Student: The target is soluble cytochrome b562 from Enterobacterales: MKKTLKVLAALTLLGASSWAMAAELADDMDTLAANYKIVLKTDSTDTFKQSLQNMRAAAMDAQKGTPPKLESKAPDSPEMKEFRQGLATLIGQIDQSMALANQGKLEDARKVAEGFKQTRDANHKKFR

The starting nanobody, numbered sequentially along its chain, is: QLQLQESGPGLVKPSETLSLTCTVSGGSVNEAAESWSWIRQPPGKGLEWIGLISDNGIATYNPSLKNRVTISVDTSKNQFSLKLSSVTAADTAVYYCARLEALTQRYTSRGQGTLVTVSS

Predicted starting complex, target first:
Amino acid sequence: MKKTLKVLAALTLLGASSWAMAAELADDMDTLAANYKIVLKTDSTDTFKQSLQNMRAAAMDAQKGTPPKLESKAPDSPEMKEFRQGLATLIGQIDQSMALANQGKLEDARKVAEGFKQTRDANHKKFR
Amino acid sequence: QLQLQESGPGLVKPSETLSLTCTVSGGSVNEAAESWSWIRQPPGKGLEWIGLISDNGIATYNPSLKNRVTISVDTSKNQFSLKLSSVTAADTAVYYCARLEALTQRYTSRGQGTLVTVSS
Repeated sequence: MKKTLKVLAALTLLGASSWAMAAELADDMDTLAANYKIVLKTDSTDTFKQSLQNMRAAAMDAQKGTPPKLESKAPDSPEMKEFRQGLATLIGQIDQSMALANQGKLEDARKVAEGFKQTRDANHKKFR
Repeated sequence: QLQLQESGPGLVKPSETLSLTCTVSGGSVNEAAESWSWIRQPPGKGLEWIGLISDNGIATYNPSLKNRVTISVDTSKNQFSLKLSSVTAADTAVYYCARLEALTQRYTSRGQGTLVTVSS
């Protein structure tokens, strides 16, 4: 149950689209975090694939959003382009992991999935 | 519930190594998809990220500090640590340890902080 659904309904006339995108981005990040933990731990290929699908959908949706720290930046700013490119890279890595899982190579697929965080961690230092 | 607590000397002499430990309770320092971070706040200034260590043991450091920083994990004690070498007065700050979600890079828990003063 999304905590922000009631708030979104109240704000539709005053900029609800921007508020809805911010709330949806936070939900997308929650979805990414929760399913990534499942991907790293599960012994079930079916669960692994479902969790990757959930992550992919959330990452695709998140590309439409604006992180709170970047709300003052133009949509075509270098910071916004880097944000969207990070998600595009993640989507590509998810697709690589899914392809291995579809071949029945769960441990190889998980190894690819472990790499999702490495690019994110390396880029953390750039935004400090 | 997860708790983080910094420990270490509050006073360090110039040119020496600042050494801090963060003890994790209510969770595991090697929990998958978690990263463990050190952050500091010099007096009257904003927060500065020092570095992080991933659950897979790979550390990433702020480029401005990279040659002086080591972050490590001791899973047997459920701790992670910071060593900052060759300190000067500019390294006086409140030091915090924190947990972040590795994939989203969002901070989810933070210690209370410990003041470290670099002084003769």

Tutor: All structures and binding effects here are predictions from modelled interfaces, not measurements.

Student: The binder's T104, in CDR3, rests against the target's M29. Is T104→S predicted to make a better, worse or equivalent binder?

Tutor: A better one, so it becomes the baseline for further swaps. S104 still touches M29. The backbones of binder A32 and E34 gain hydrogen bonds to target K117, and binder L100 meets target H124, though E34 loses its salt bridge to target K37. Shedding a methyl group may let the binder settle differently.

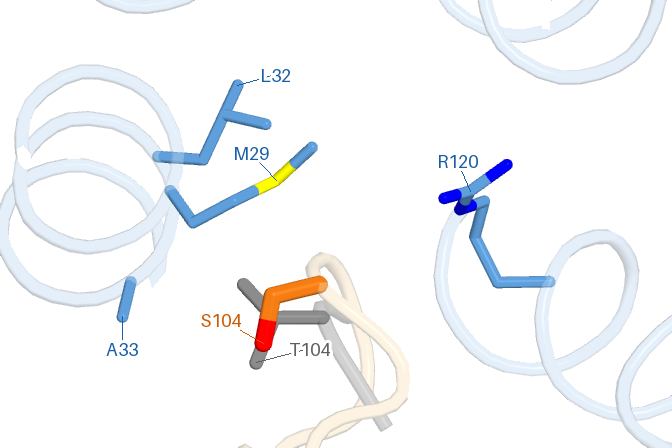
T104→S beside target M29, L32, A33 and R120, with the old side chain gray, the new one orange and target residues blue. Each close-up shows one of several predicted models, with close polar atoms joined by dashes; some don't hold up in repeat predictions, and the text doesn't count them.

Student: A102, also in CDR3, touches target K117. Is A102→I expected to increase affinity?

Tutor: No, a large decrease is expected, and no reliable binding arrangement emerges. There is probably too little room for branched isoleucine. Alanine stays.

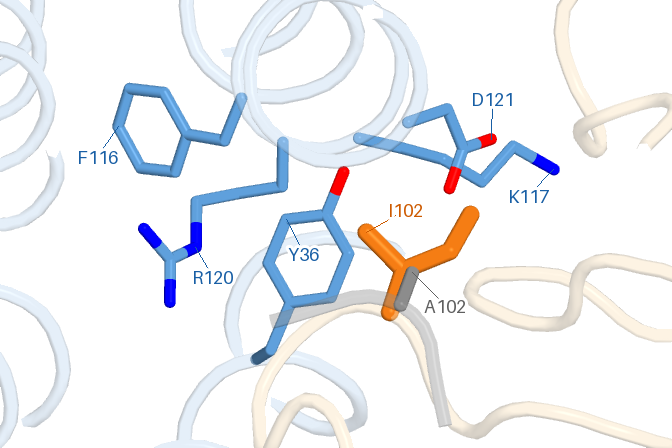
A102→I laid onto the baseline's pose, near target Y36, K117 and D121.

Student: L100 in CDR3 lies against target H124. Is L100→H predicted to improve on the baseline?

Tutor: No, it is a big step backward, leaving the binder's placement uncertain. A rigid, polar ring may fit against H124 less well than hydrophobic leucine does.

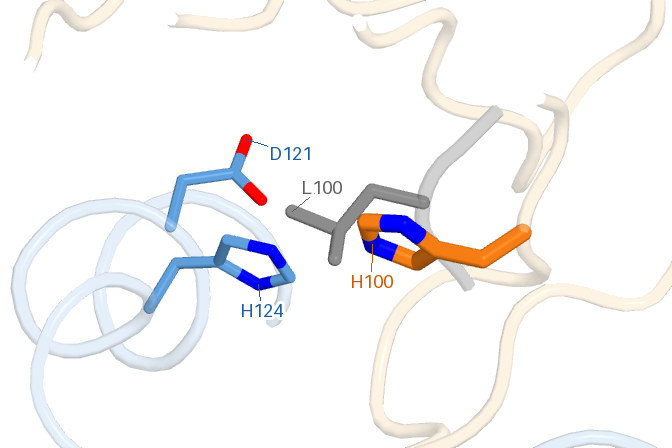
L100→H with target D121 and H124.

Student: S35 in CDR1 hydrogen-bonds to target D121. Is the S35→H design modelled as stronger or weaker than the baseline?

Tutor: Much weaker, with no convincing complex. Histidine can form hydrogen bonds too, but its ring probably cannot fit where the small hydroxyl sits.

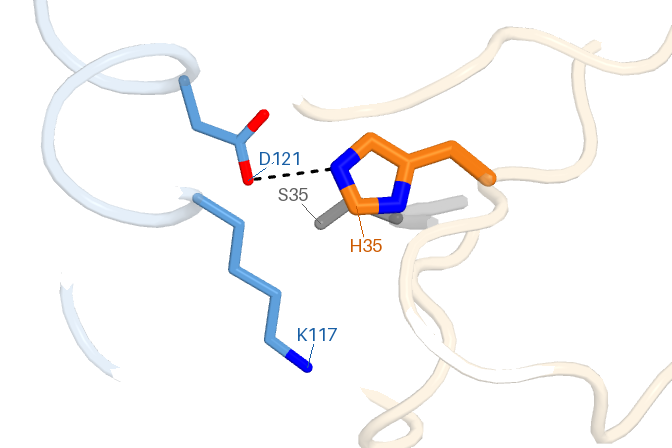
S35→H with target K117 and D121.

Student: Back to the binder's A102, against target K117. Is A102→D a predicted improvement or regression?

Tutor: A severe regression, without a dependable pose. An acid beside lysine sounds attractive, but taken with isoleucine, this suggests a site that needs a small side chain. Burying a charge may add to the cost.

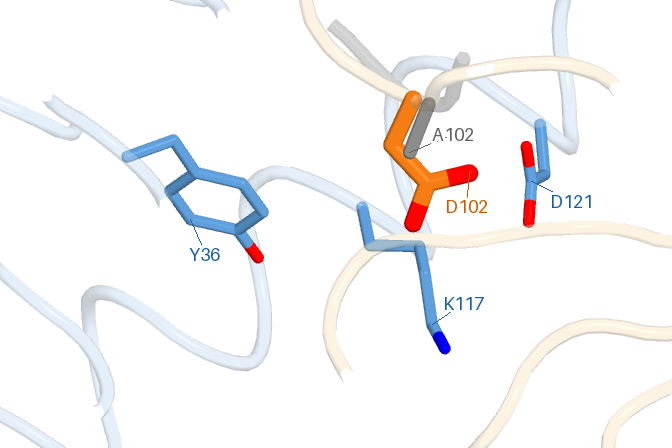
A102→D laid onto the baseline's pose, near target Y36, K117 and D121.

Student: T60 in CDR2 only grazes target D121 and A122. How does T60→H fare in the predictions: better, worse or equivalent?

Tutor: Better, and it joins the baseline. H60 makes fuller contact with both residues, probably because its ring spans a gap that threonine leaves open. Target K117 also gains a hydrogen bond from binder S35 and contact with binder L103.

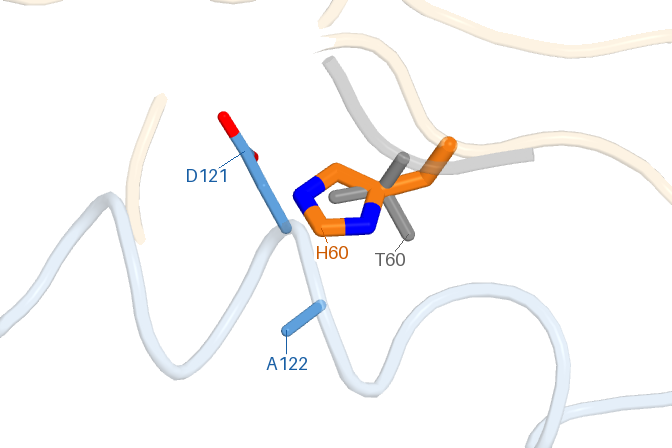
T60→H with target D121 and A122.

Student: E31 in CDR1 forms a salt bridge with target K41. Should we expect E31→D to raise affinity?

Tutor: Yes, an increase is expected, and the swap is kept. The shorter D31 gives up that bridge and only brushes target K117, so its own contacts don't explain the gain. The benefit may lie elsewhere: binder E101 now pairs with target K37 and binder I58 meets target Q118, although binder S35 loses its bond to K117.

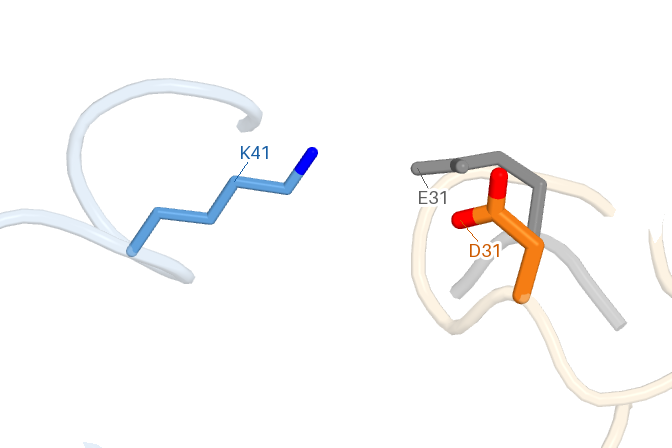
E31→D with target K41.

Student: The binder's S104 still touches target M29. Is S104→G predicted to be an advance on the baseline?

Tutor: No, a major setback, with no trustworthy placement. Serine beats threonine here, but smaller is not always better. Glycine removes the side chain altogether and may leave CDR3 too flexible.

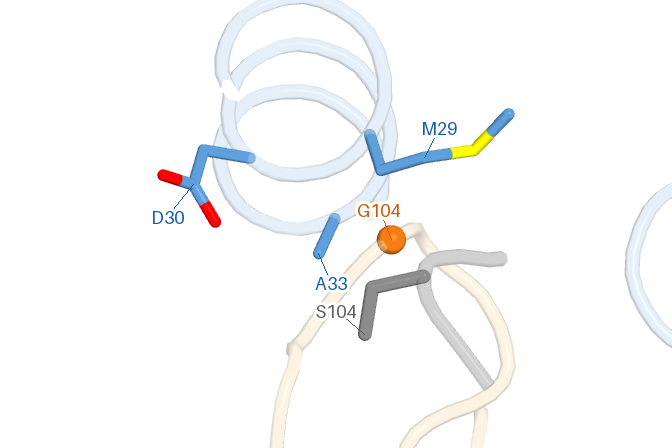
S104→G laid onto the baseline's pose, near target M29, D30 and A33.

Student: The binder's S35 retains its hydrogen bond to target D121. Does S35→R give stronger or weaker predicted binding?

Tutor: Far weaker, and the binding geometry is unresolved. Arginine could in principle pair with aspartate, but it is probably too bulky for this spot.

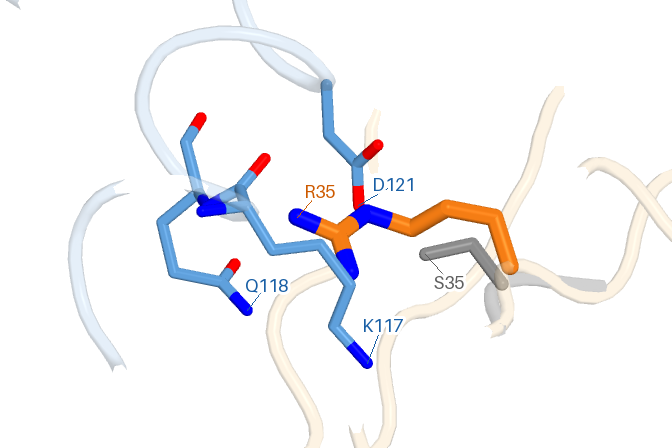
S35→R laid onto the baseline's pose, near target K117, Q118 and D121.

Student: L103 in CDR3 nestles among target L32, Y36, M55, L90, F116 and R120, and its backbone hydrogen-bonds to R120. Is L103→Q computed to be an improvement or a regression?

Tutor: A large regression, with no credible docked structure. The pocket is mostly hydrophobic, so glutamine's amide would likely give up water without finding polar partners in return.

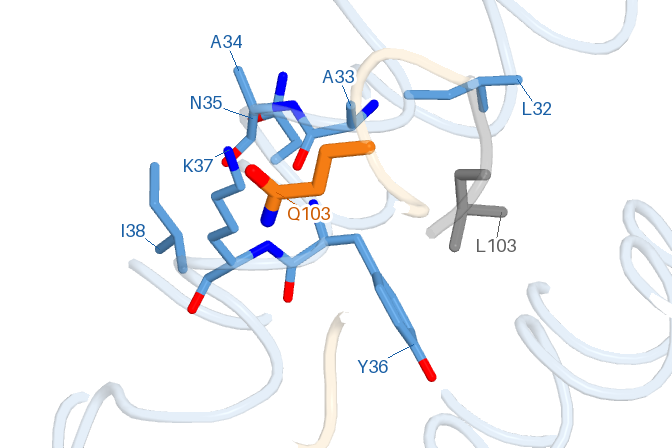
L103→Q laid onto the baseline's pose, beside target residues L32 through I38.

Student: Q105 in CDR3 lies against target R120 and H124, hydrogen-bonding to H124 and to the backbone of R120. Is Q105→T predicted to be better, worse or equivalent?

Tutor: Much worse. T105 touches target M29 instead, and binder L103 loses contact with target M55 and L90. New hydrogen bonds from CDR2 do not compensate. Threonine seems too short to reach glutamine's partners.

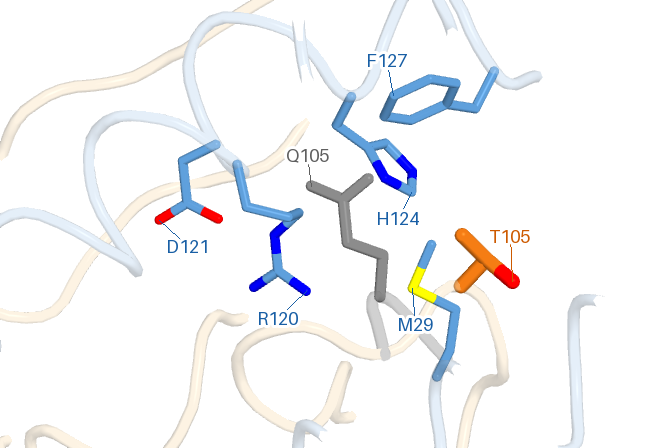
Q105→T with target M29, R120, D121 and H124.

Student: E101 in CDR3 touches target A33 and forms a salt bridge with target K37. Is E101→D expected to increase affinity?

Tutor: No, a decrease is expected. D101 keeps the bridge but loses A33. Binder A102 also parts from target Y36, and binder Q105 trades its bond to the target's R120 backbone for one to D121. Glutamate's extra length may allow the charges to pair without disturbing the loop.

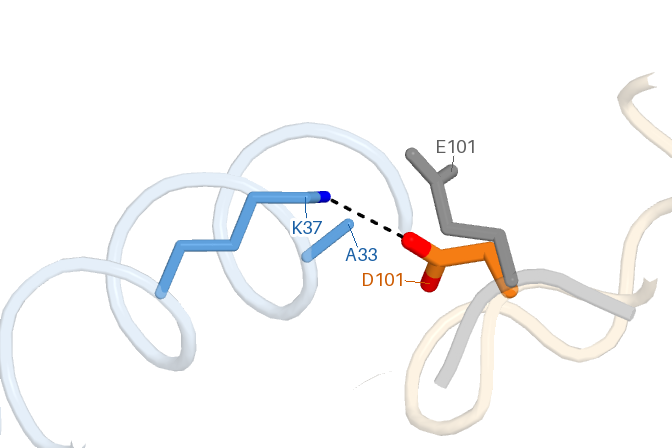
E101→D with target A33 and K37.

Student: L52 in CDR2 sits against target D121 and H124. Is L52→F predicted to improve on the baseline?

Tutor: No, it is a step backward. F52 touches the same pair, but binder S35 loses its bond to D121, while binder I58 and H60 lose target Q118 and A122, respectively. The larger ring may nudge its neighbours off the helix.

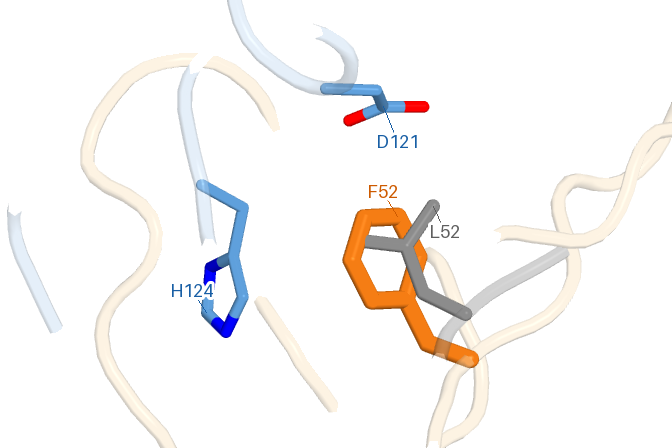
L52→F with target D121 and H124.

Student: S54 in CDR2 hydrogen-bonds to target K117 and Q118. Is the S54→N design modelled as stronger or weaker?

Tutor: Weaker. N54 keeps only the bond to Q118, and the salt bridge from binder E101 to target K37 is among the losses elsewhere. The longer amide probably cannot reproduce serine's close fit.

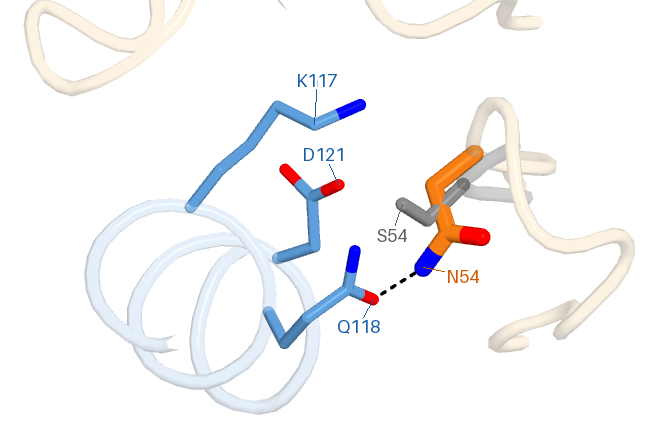
S54→N with target K117, Q118 and D121.

Student: Consider again the binder's S35, hydrogen-bonded to target D121. Is S35→K a predicted improvement or regression?

Tutor: A steep regression, with no well-defined binding mode. Histidine, arginine and lysine all point to limited space here, which a complementary charge apparently cannot overcome.

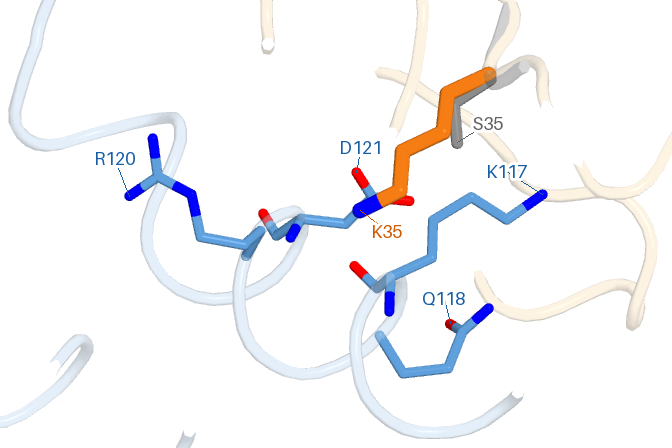
S35→K laid onto the baseline's pose, near target K117, Q118, R120 and D121.

Student: And the binder's S54, bonded to target K117 and Q118: is S54→T predicted to be better, worse or equivalent?

Tutor: Far worse, and the binder cannot be placed with confidence. Threonine keeps a hydroxyl, but its added methyl may crowd the site or turn that hydroxyl away from its partners.

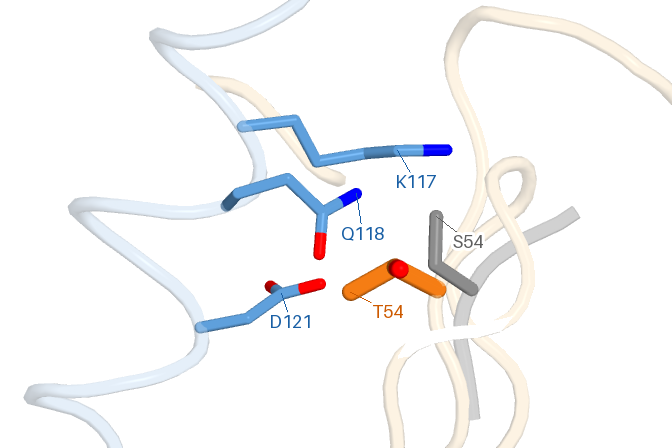
S54→T laid onto the baseline's pose, near target K117, Q118 and D121.

Student: Which design comes out best overall?

Tutor: The one carrying T104→S, T60→H and E31→D. It is predicted to bind far better than the start, with a confidently modelled interface. Its sequence is: QLQLQESGPGLVKPSETLSLTCTVSGGSVNDAAESWSWIRQPPGKGLEWIGLISDNGIAHYNPSLKNRVTISVDTSKNQFSLKLSSVTAADTAVYYCARLEALSQRYTSRGQGTLVTVSS

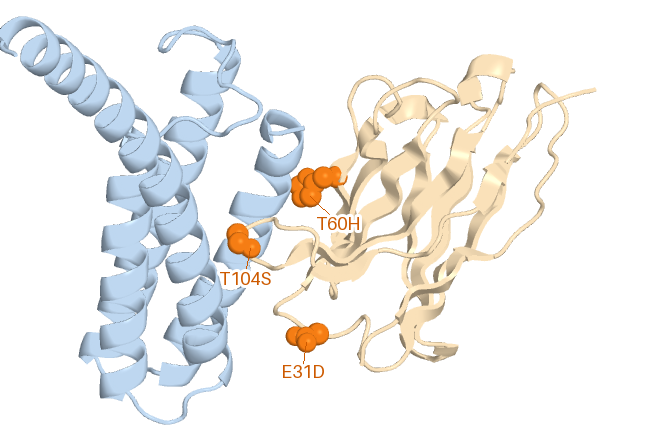
The whole final complex, with the target pale blue, the binder pale orange and side chains that differ from the start as orange spheres.

Student: What does this target want from a binder?

Tutor: The predictions favor a CDR3 that places hydrophobic L103 in the target pocket lined by L32, Y36, M55, L90 and F116, flanked by small residues: alanine at 102 and serine at 104. Longer polar side chains supply reach, with binder E101 pairing with target K37 and binder Q105 bonding to target R120 and H124.

Along the target helix from K117 to K125, they favor serines at binder positions 35 and 54 for close hydrogen bonds, leucines at 52 and 100 against target H124, and histidine at 60. Aspartate is preferred to glutamate at binder position 31, perhaps indirectly. Binder D55 and R106 form salt bridges to target K117 and D30, respectively, and framework W49 covers target H124 and K125, though no swap tests these.

The predictions argue against adding bulk at binder positions 35, 52, 54 and 102, even to offer an opposite charge. They also disfavor polar replacements for the leucines at 100 and 103, shorter side chains at 101 and 105, and glycine at 104.